Side-chain swaps in a nanobody against a core-binding domain-containing protein

The site on this core-binding (CB) domain-containing protein poses a mixed chemical problem. Its helices display aromatic and aliphatic side chains close to glutamates and arginines, and beside them runs a strand with backbone groups available for hydrogen bonding. A binder has to cover the nonpolar surface while accommodating the charges around it.

The target sequence, possibly a single domain of the protein, is: MGIRKRKLTESMKLIVACYSRDQWQQLLATADDSKDLESTWEEWRENVDMWIATLKSAGADITEVSIDVDDFIEYCRIHNLPNNAETRSEYVTRIIRESA

The starting binder, a 118-residue nanobody, is: QVKLEESGGGLVQAGGSLRLSCAASGSTSTIVTMGWFRQAPGKEREFVADIRLSDGSTYYADSVKGRFTIYRDNYKNTVYLQMNSLKPEDTAVYYCNAASKPFEVIYWGQGTQVTVSS

Predicted starting complex, target first:
């Protein structure tokens, strides 16, 4: 009965924020924490793909959501929030609300 | 990995109160925010409230401001949604979510039904 919980409940549903090359370049140019971000889109894409693979092997059902960095910057400005990783994670929760 | 379990849903009369709970387990140190969305039959899922775990900052949808309060426990592994002055329009499945690092991942619970009778 070791699979009963996973089989009787839906796969874990997760959303992962994703960036196009242009959006990644814009993020690097504007983020307060850009020094901590991957310097190329290709490096970021490879890292997030490895993370997604790890989540999938744990049973997750992954949906990728595209990020518009201009919208995120405006969100930071309106709410007086730092343009950093913590705010990006918070923002993705709210963008899901708007795209529903 | 983060796992979320909601509880506290049920049937309540209009004007009543209900408190939802969401317990996080697993890699909880990676969680940045926890919050609630809801989905009524035939409607889109809508944001309700969230809380930043580092400093307790809260944000509410306009439709629930003044009636709902989100708060966290002392150990930041559980968040609560206190729902007061409930209306039939609040009837929905309420989903807990958590946004975490790295890569802005959103984890979702399975949902808990809240039904407000007139």
């Amino acid at each position: 009965m070791g699979i009963r919980k996973r089989k009787l409940t839906e796969s874990m549903k997760l959303i992962v924020a994703c960036y196009s090359r242009d959006q990644w370049q814009q993020l690097l140019a504007t983020a307060d924490d850009s020094k901590d971000l991957e310097s190329t889109w290709e490096e970021w894409r490879e890292n997030v793909d490895m993370w997604i693979a790890t989540l999938k092997s744990a049973g997750a059902d992954i949906t990728e959501v595209s990020i518009d960095v201009d919208d995120f910057i405006e969100y930071c400005r309106i709410h007086n929030l730092p343009n950093n990783a913590e705010t990006r994670s918070e923002y993705v929760t709210r963008i899901i609300r708007e795209s529903a | 990995q983060v796992k979320l379990e909601e509880s506290g849903g049920g049937l309540v009369q209009a004007g009543g109160s209900l408190r939802l709970s969401c317990a996080a387990s697993g890699s909880t140190s990676t969680i940045v925010t926890m919050g609630w969305f809801r989905q009524a039959p035939g409607k889109e899922r809508e944001f309700v409230a969230d809380i930043r775990l580092s400093d307790g900052s809260t944000y509410y949808a306009d439709s629930v401001k003044g009636r709902f309060t989100i708060y966290r426990d002392n150990y930041k592994n559980t968040v609560y949604l206190q729902m007061n002055s409930l209306k039939p329009e609040d009837t929905a499945v309420y989903y807990c979510n958590a946004a975490s690092k790295p890569f802005e991942v959103i984890y979702w619970g399975q949902g808990t039904q809240v039904t407000v009778s007139s």

Numbering is sequential along each chain and follows no antibody scheme. All structures and outcomes here are model predictions, untested by experiment. Every swap is in the binder, and each variant is compared with its parent, the best design up to that point.

E104D shortens a CDR3 glutamate that lies against target R88, S89 and V92 and forms a salt bridge with R88. The model output is impaired binding. No reliable pose emerges, so the cause is uncertain, but aspartate may be too short to reach the arginine.

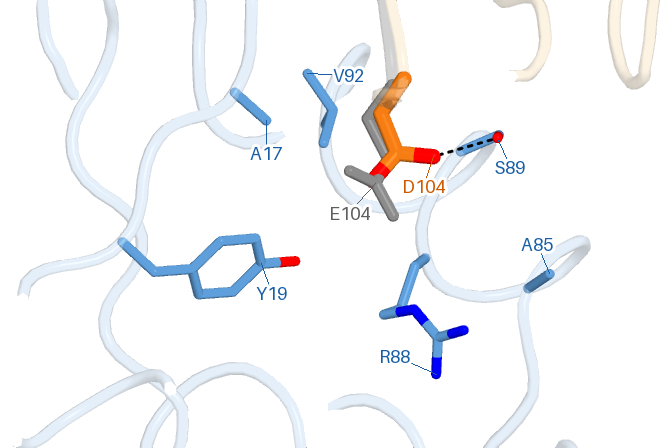
E104D near target R88, S89 and V92, with the old side chain gray, the new one orange and target residues blue. Dashes in these pictures mark polar contacts in a single prediction; a bond that most other predictions lack is treated as absent in the text.

Y59W enlarges a CDR2 tyrosine that touches target H79 and R94. The notable result is that predicted binding hardly moves. The tryptophan meets target E90 instead, and binder E104 gains a backbone hydrogen bond to target A17. Either ring seems acceptable, and the parent stays.

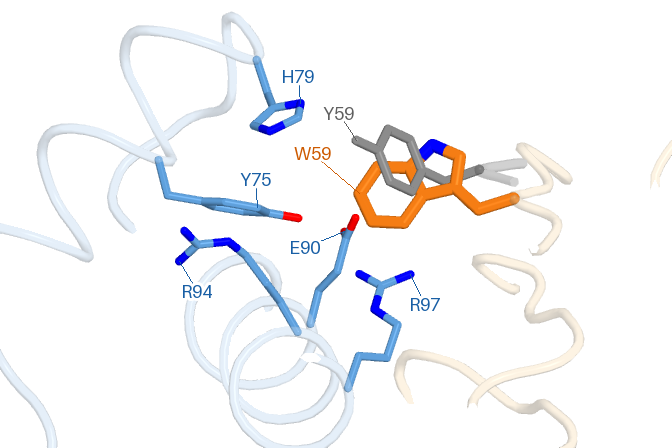
Y59W with target H79, E90, R94 and R97.

I106A trims a CDR3 isoleucine that contacts target I15, V92, T93 and I96 and shares a backbone hydrogen bond with I15. The thing to know is that the predicted interaction weakens. The model cannot place this variant with confidence; a methyl group probably covers too little of the nonpolar patch.

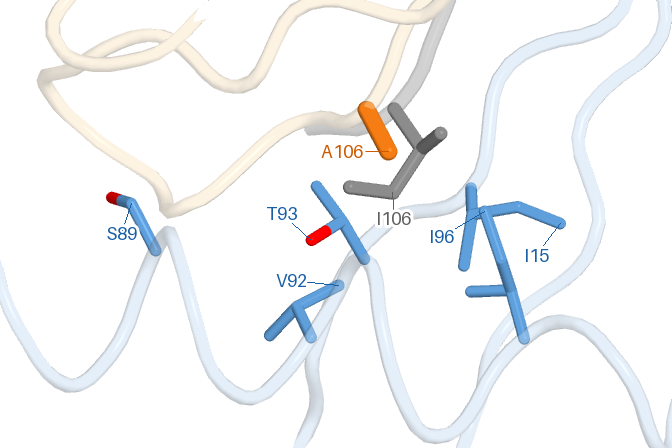
I106A with target I15, V92, T93 and I96.

F103Y adds a hydroxyl to the CDR3 ring nestled among target W44, N47, V48 and W51. The model returns improved binding. The tyrosine keeps those neighbors and hydrogen-bonds to target E38, while binder E104 gains a backbone bond to target A17. The hydroxyl plausibly adds a polar anchor without sacrificing ring contact. This variant becomes the parent.

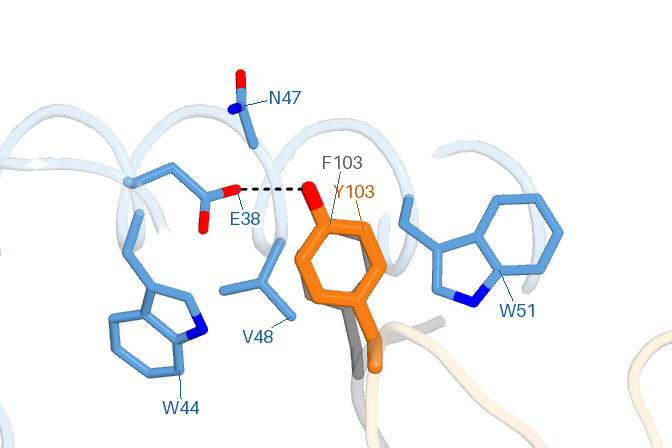
F103Y with target E38, W44, N47, V48 and W51.

I106Y puts an aromatic ring in place of the isoleucine lying against target I15, V92, T93 and I96. It merits a look because predicted binding falls sharply. With no dependable pose to inspect, one can only suggest that the ring fits poorly among this parent's side chains.

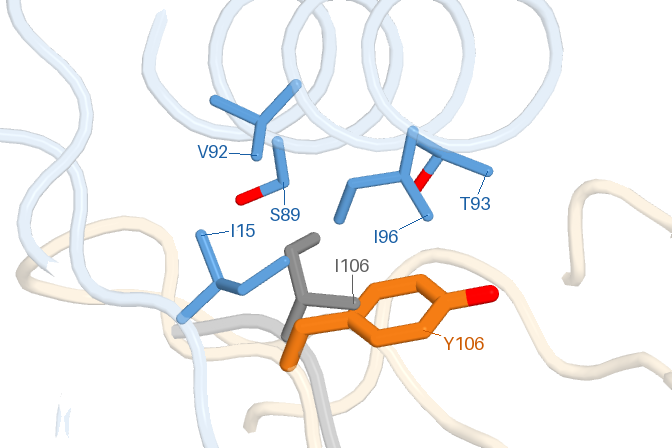
I106Y with target I15, V92, T93 and I96.

Y103H replaces the tyrosine that bonds to target E38 and touches W44, N47, V48 and W51. The main point is a weaker predicted interaction. Histidine keeps E38, N47 and V48 but loses both tryptophans, suggesting that the hydrogen bond cannot make up for a smaller, more polar ring.

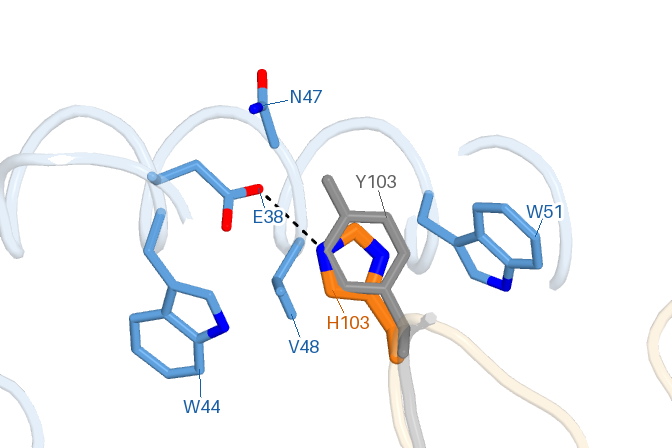
Y103H with target E38, W44, N47, V48 and W51.

I106E and Y107M together change the isoleucine beside target I15, V92, T93 and I96 and the tyrosine resting on target L14. The model output is greatly impaired binding, with no trustworthy pose. A carboxylate on a nonpolar patch is a likely liability, but the two swaps cannot be judged separately.

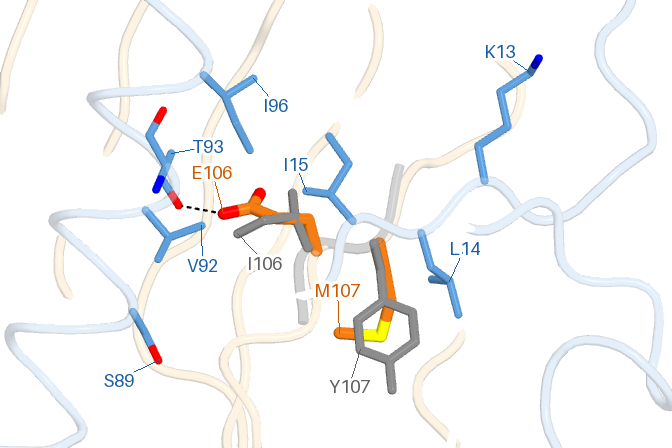
I106E and Y107M with target L14, I15, V92, T93 and I96.

R52K alters a CDR2 arginine that, in this parent, touches target E86 and forms a salt bridge with E90. It is worth a look because it improves predicted binding. Lysine bridges both glutamates, perhaps because its compact charged tip sits more easily between them. Binder Y59 also gains contact with target R97, and binder V105 with target W51. K52 joins Y103 in the parent.

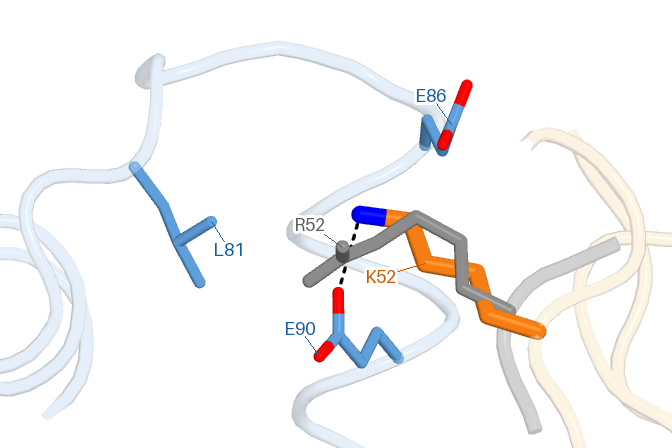
R52K with target E86 and E90.

Y103H is now made in the K52 parent, whose tyrosine bonds to target E38 and contacts W44, V48 and W51. What matters is that the modelled interaction weakens. Histidine retains only the E38 bond, again pointing to lost nonpolar contact.

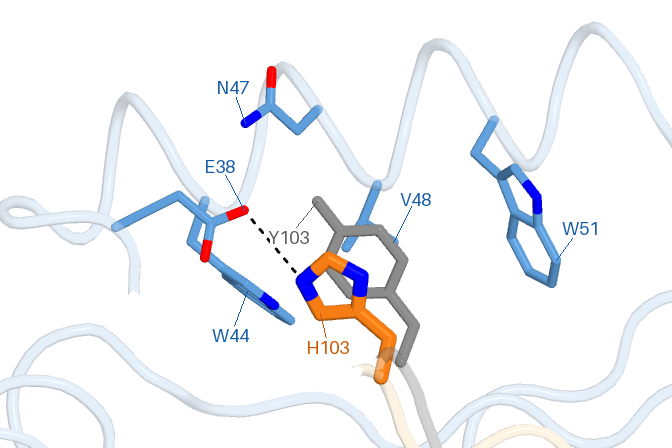
Y103H in the K52 parent, with target E38, W44, V48 and W51.

E104D also returns. Here the glutamate touches target A17, R88, S89 and V92, with a salt bridge to R88, a hydrogen bond to Y19 and a backbone bond to A17. The model reports impaired binding. Aspartate keeps the same close neighbors but trades those bonds for hydrogen bonds to target S89, which supports the idea that reach matters as well as charge.

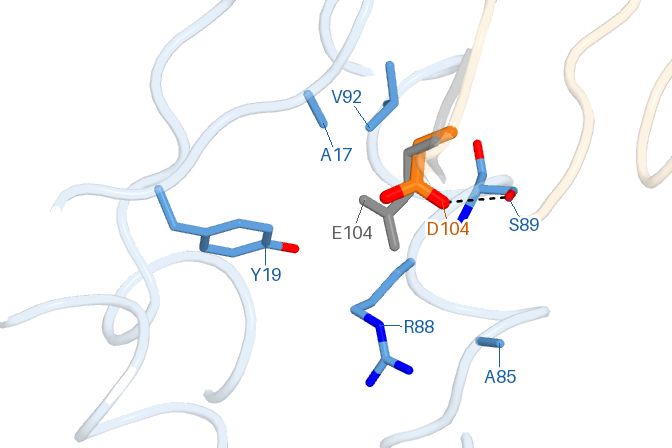
E104D in the K52 parent, with target A17, Y19, R88, S89 and V92.

Y103F removes the hydroxyl that bonds to target E38 from the ring beside W44, V48 and W51. It deserves attention because predicted binding drops steeply. Phenylalanine touches target N47, V48 and W51 but has neither E38 nor W44. Alongside the histidine results, this suggests that the position benefits from both a large ring and a hydrogen-bond donor.

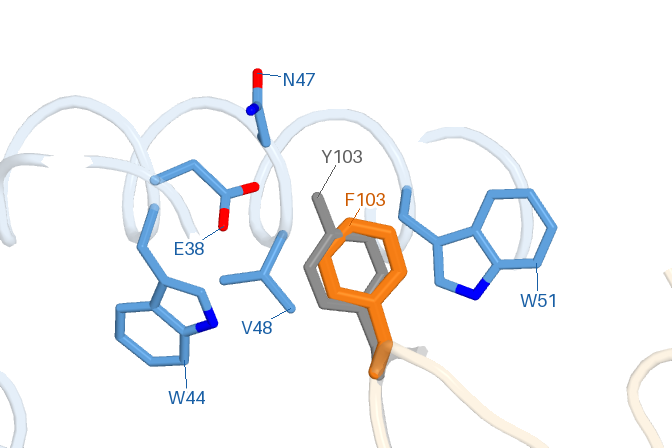
Y103F with target E38, W44, N47, V48 and W51.

V105A shrinks a CDR3 valine that contacts target L14, V16 and W51. The thing to know is that it weakens the computed interaction. Alanine reaches only W51, binder E104 loses its backbone bond to target A17, and binder I106 gains target T93 but loses side-chain contact with I15. In this parent, the loop seems to loosen from the target strand.

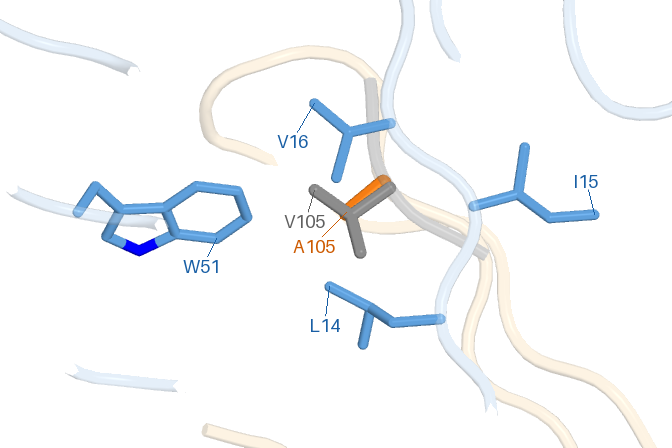
V105A with target L14, I15, V16 and W51.

S54N lengthens a CDR2 serine that hydrogen-bonds to target E86. The model output is impaired binding. Asparagine keeps the bond, while binder K52 loses close contact with E86 and binder V105 with target W51. The amide may crowd the lysine, though the contacts offer no firm explanation.

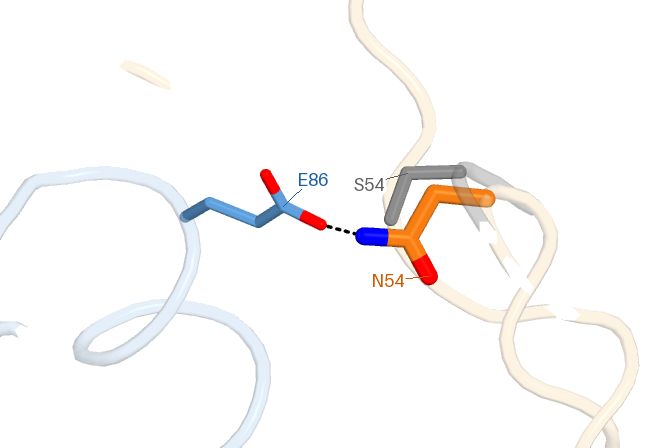
S54N with target E86.

Y59G removes the side chain that now lies against target R97. It is of interest because predicted binding suffers greatly. Glycine makes no lasting contact, and the losses spread to binder D50's salt bridge with target R97, binder K52's close contact with target E90 and binder E104's backbone bond to target A17. Since tryptophan was tolerated earlier, a bulky ring probably braces this charged region.

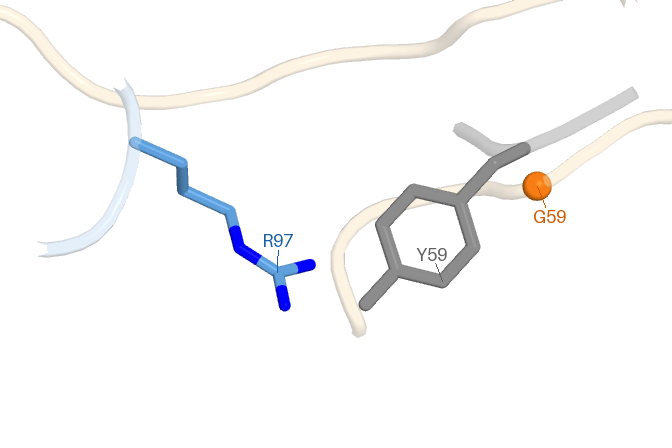
Y59G with target R97.

V105A and I106Y together replace the valine touching target L14, V16 and W51 and the isoleucine touching target I15, V92 and I96. The key result is a stronger predicted interaction. A105 contacts only W51, while Y106 keeps the backbone bond to I15 and lies against I15, T93 and I96. Binder E104 loses its backbone bond to target A17, and binder W108 its contact with target I96.

Each swap alone was unfavorable, although I106Y was tried before K52 was present. The smaller residue may let the loop shift to accommodate the ring, but the contacts do not establish this. Both swaps are carried forward.

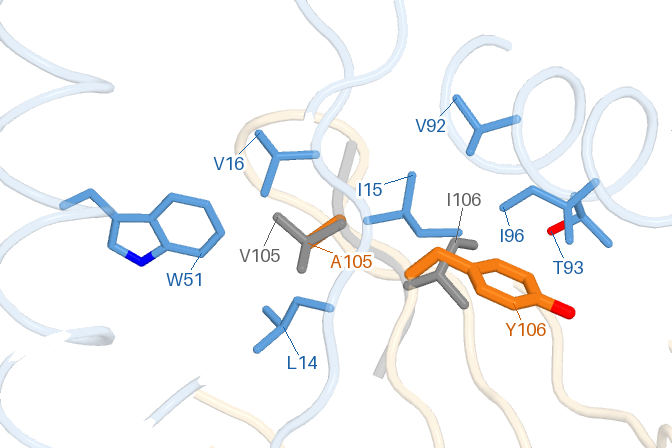
V105A and I106Y with target L14, I15, V16, W51, T93 and I96.

Y103N substitutes a small amide for the tyrosine engaging target E38, W44, V48 and W51. The model returns severely impaired binding and settles on no reliable pose. Asparagine can donate a hydrogen bond, but presumably lacks the reach and surface of the ring.

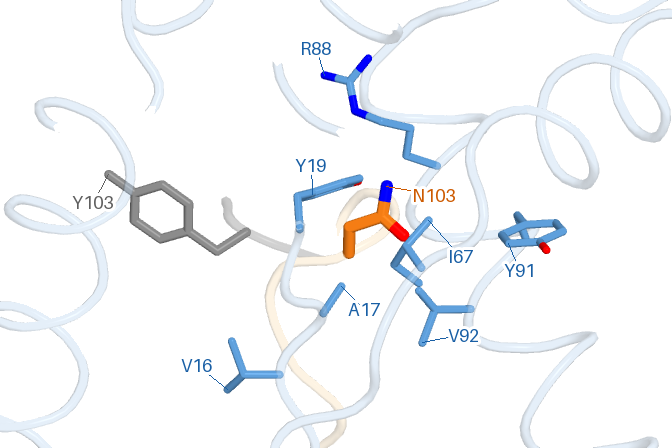
Y103N laid onto the parent's pose, with target V16, A17, Y19, R88 and V92.

V32F enlarges a CDR1 valine next to target E86 and S89. It is worth noting because predicted binding is much poorer. The ring keeps both neighbors and adds target A85, and binder P102 meets target W51. However, binder T33 loses its hydrogen bond to target T93, and binder A99 and S100 lose their hold on target S89. The extra bulk may push the loops off this helix.

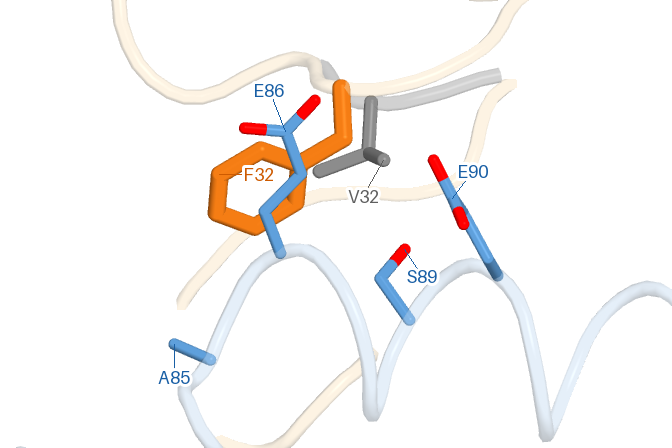
V32F with target A85, E86, S89 and E90.

P102L replaces a CDR3 proline that has no persistent target contact. The thing to know is that the predicted interaction strengthens. Leucine only grazes target W51, while binder T33 loses target T93 and binder A99 loses target S89. These contacts do not explain the gain, which might come from freeing the loop backbone. This variant becomes the parent.

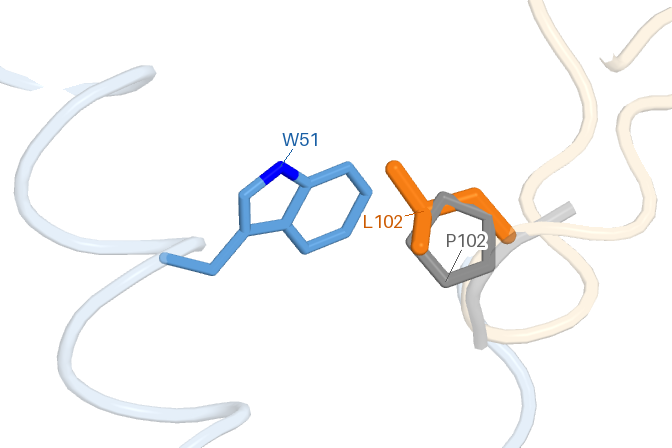
P102L with target W51.

Y106H changes the tyrosine that rests on target T93 and I96 and shares a backbone bond with I15. The model output is greatly impaired binding. Histidine keeps these contacts, touches target V92 and adds a hydrogen bond to T93. Added contacts evidently guarantee nothing, and a more polar ring may be costly to bury here.

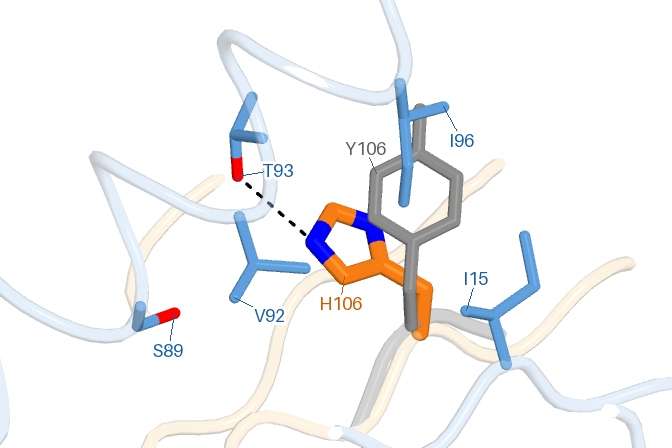
Y106H with target I15, V92, T93 and I96.

The best design overall carries R52K, P102L, F103Y, V105A and I106Y. It has a confidently modelled interface and is predicted to bind far better than the start. Its sequence is: QVKLEESGGGLVQAGGSLRLSCAASGSTSTIVTMGWFRQAPGKEREFVADIKLSDGSTYYADSVKGRFTIYRDNYKNTVYLQMNSLKPEDTAVYYCNAASKLYEAYYWGQGTQVTVSS

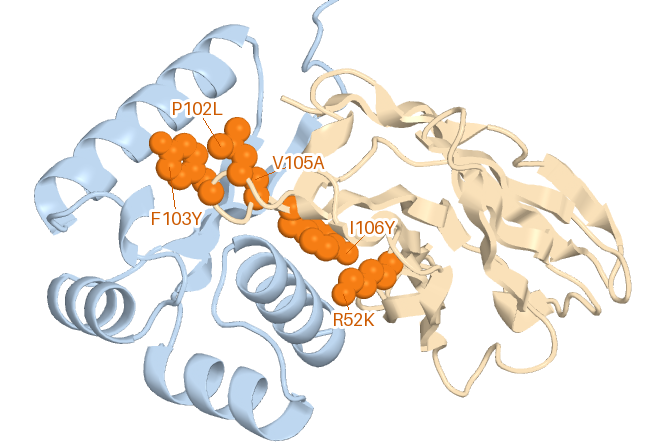
The final complex, with the target pale blue, the binder pale orange and side chains that differ from the start as orange spheres.

For this target, the predictions favor an interface carried largely by CDR3. Binder position 103 does best with tyrosine, whose ring meets target W44, V48 and W51 and whose hydroxyl can reach E38, although that bond is not evident in the final model. Position 104 favors glutamate, long enough to engage target R88 and Y19. Position 106 pairs its backbone with target I15 and suits a substantial, mostly nonpolar side chain over T93 and I96. It is best chosen together with 105: valine goes with isoleucine, and alanine with tyrosine, the better pair. Leucine is preferred to proline at 102, for unclear reasons.

Outside CDR3, the predictions favor lysine at binder position 52 between target E86 and E90, an aromatic ring at 59 near target R97, and compact residues at 32 and 54. They disfavor shortening 104, removing the ring or hydroxyl at 103, placing small or strongly polar residues at 106, stripping the side chain from 59 and adding bulk at 32.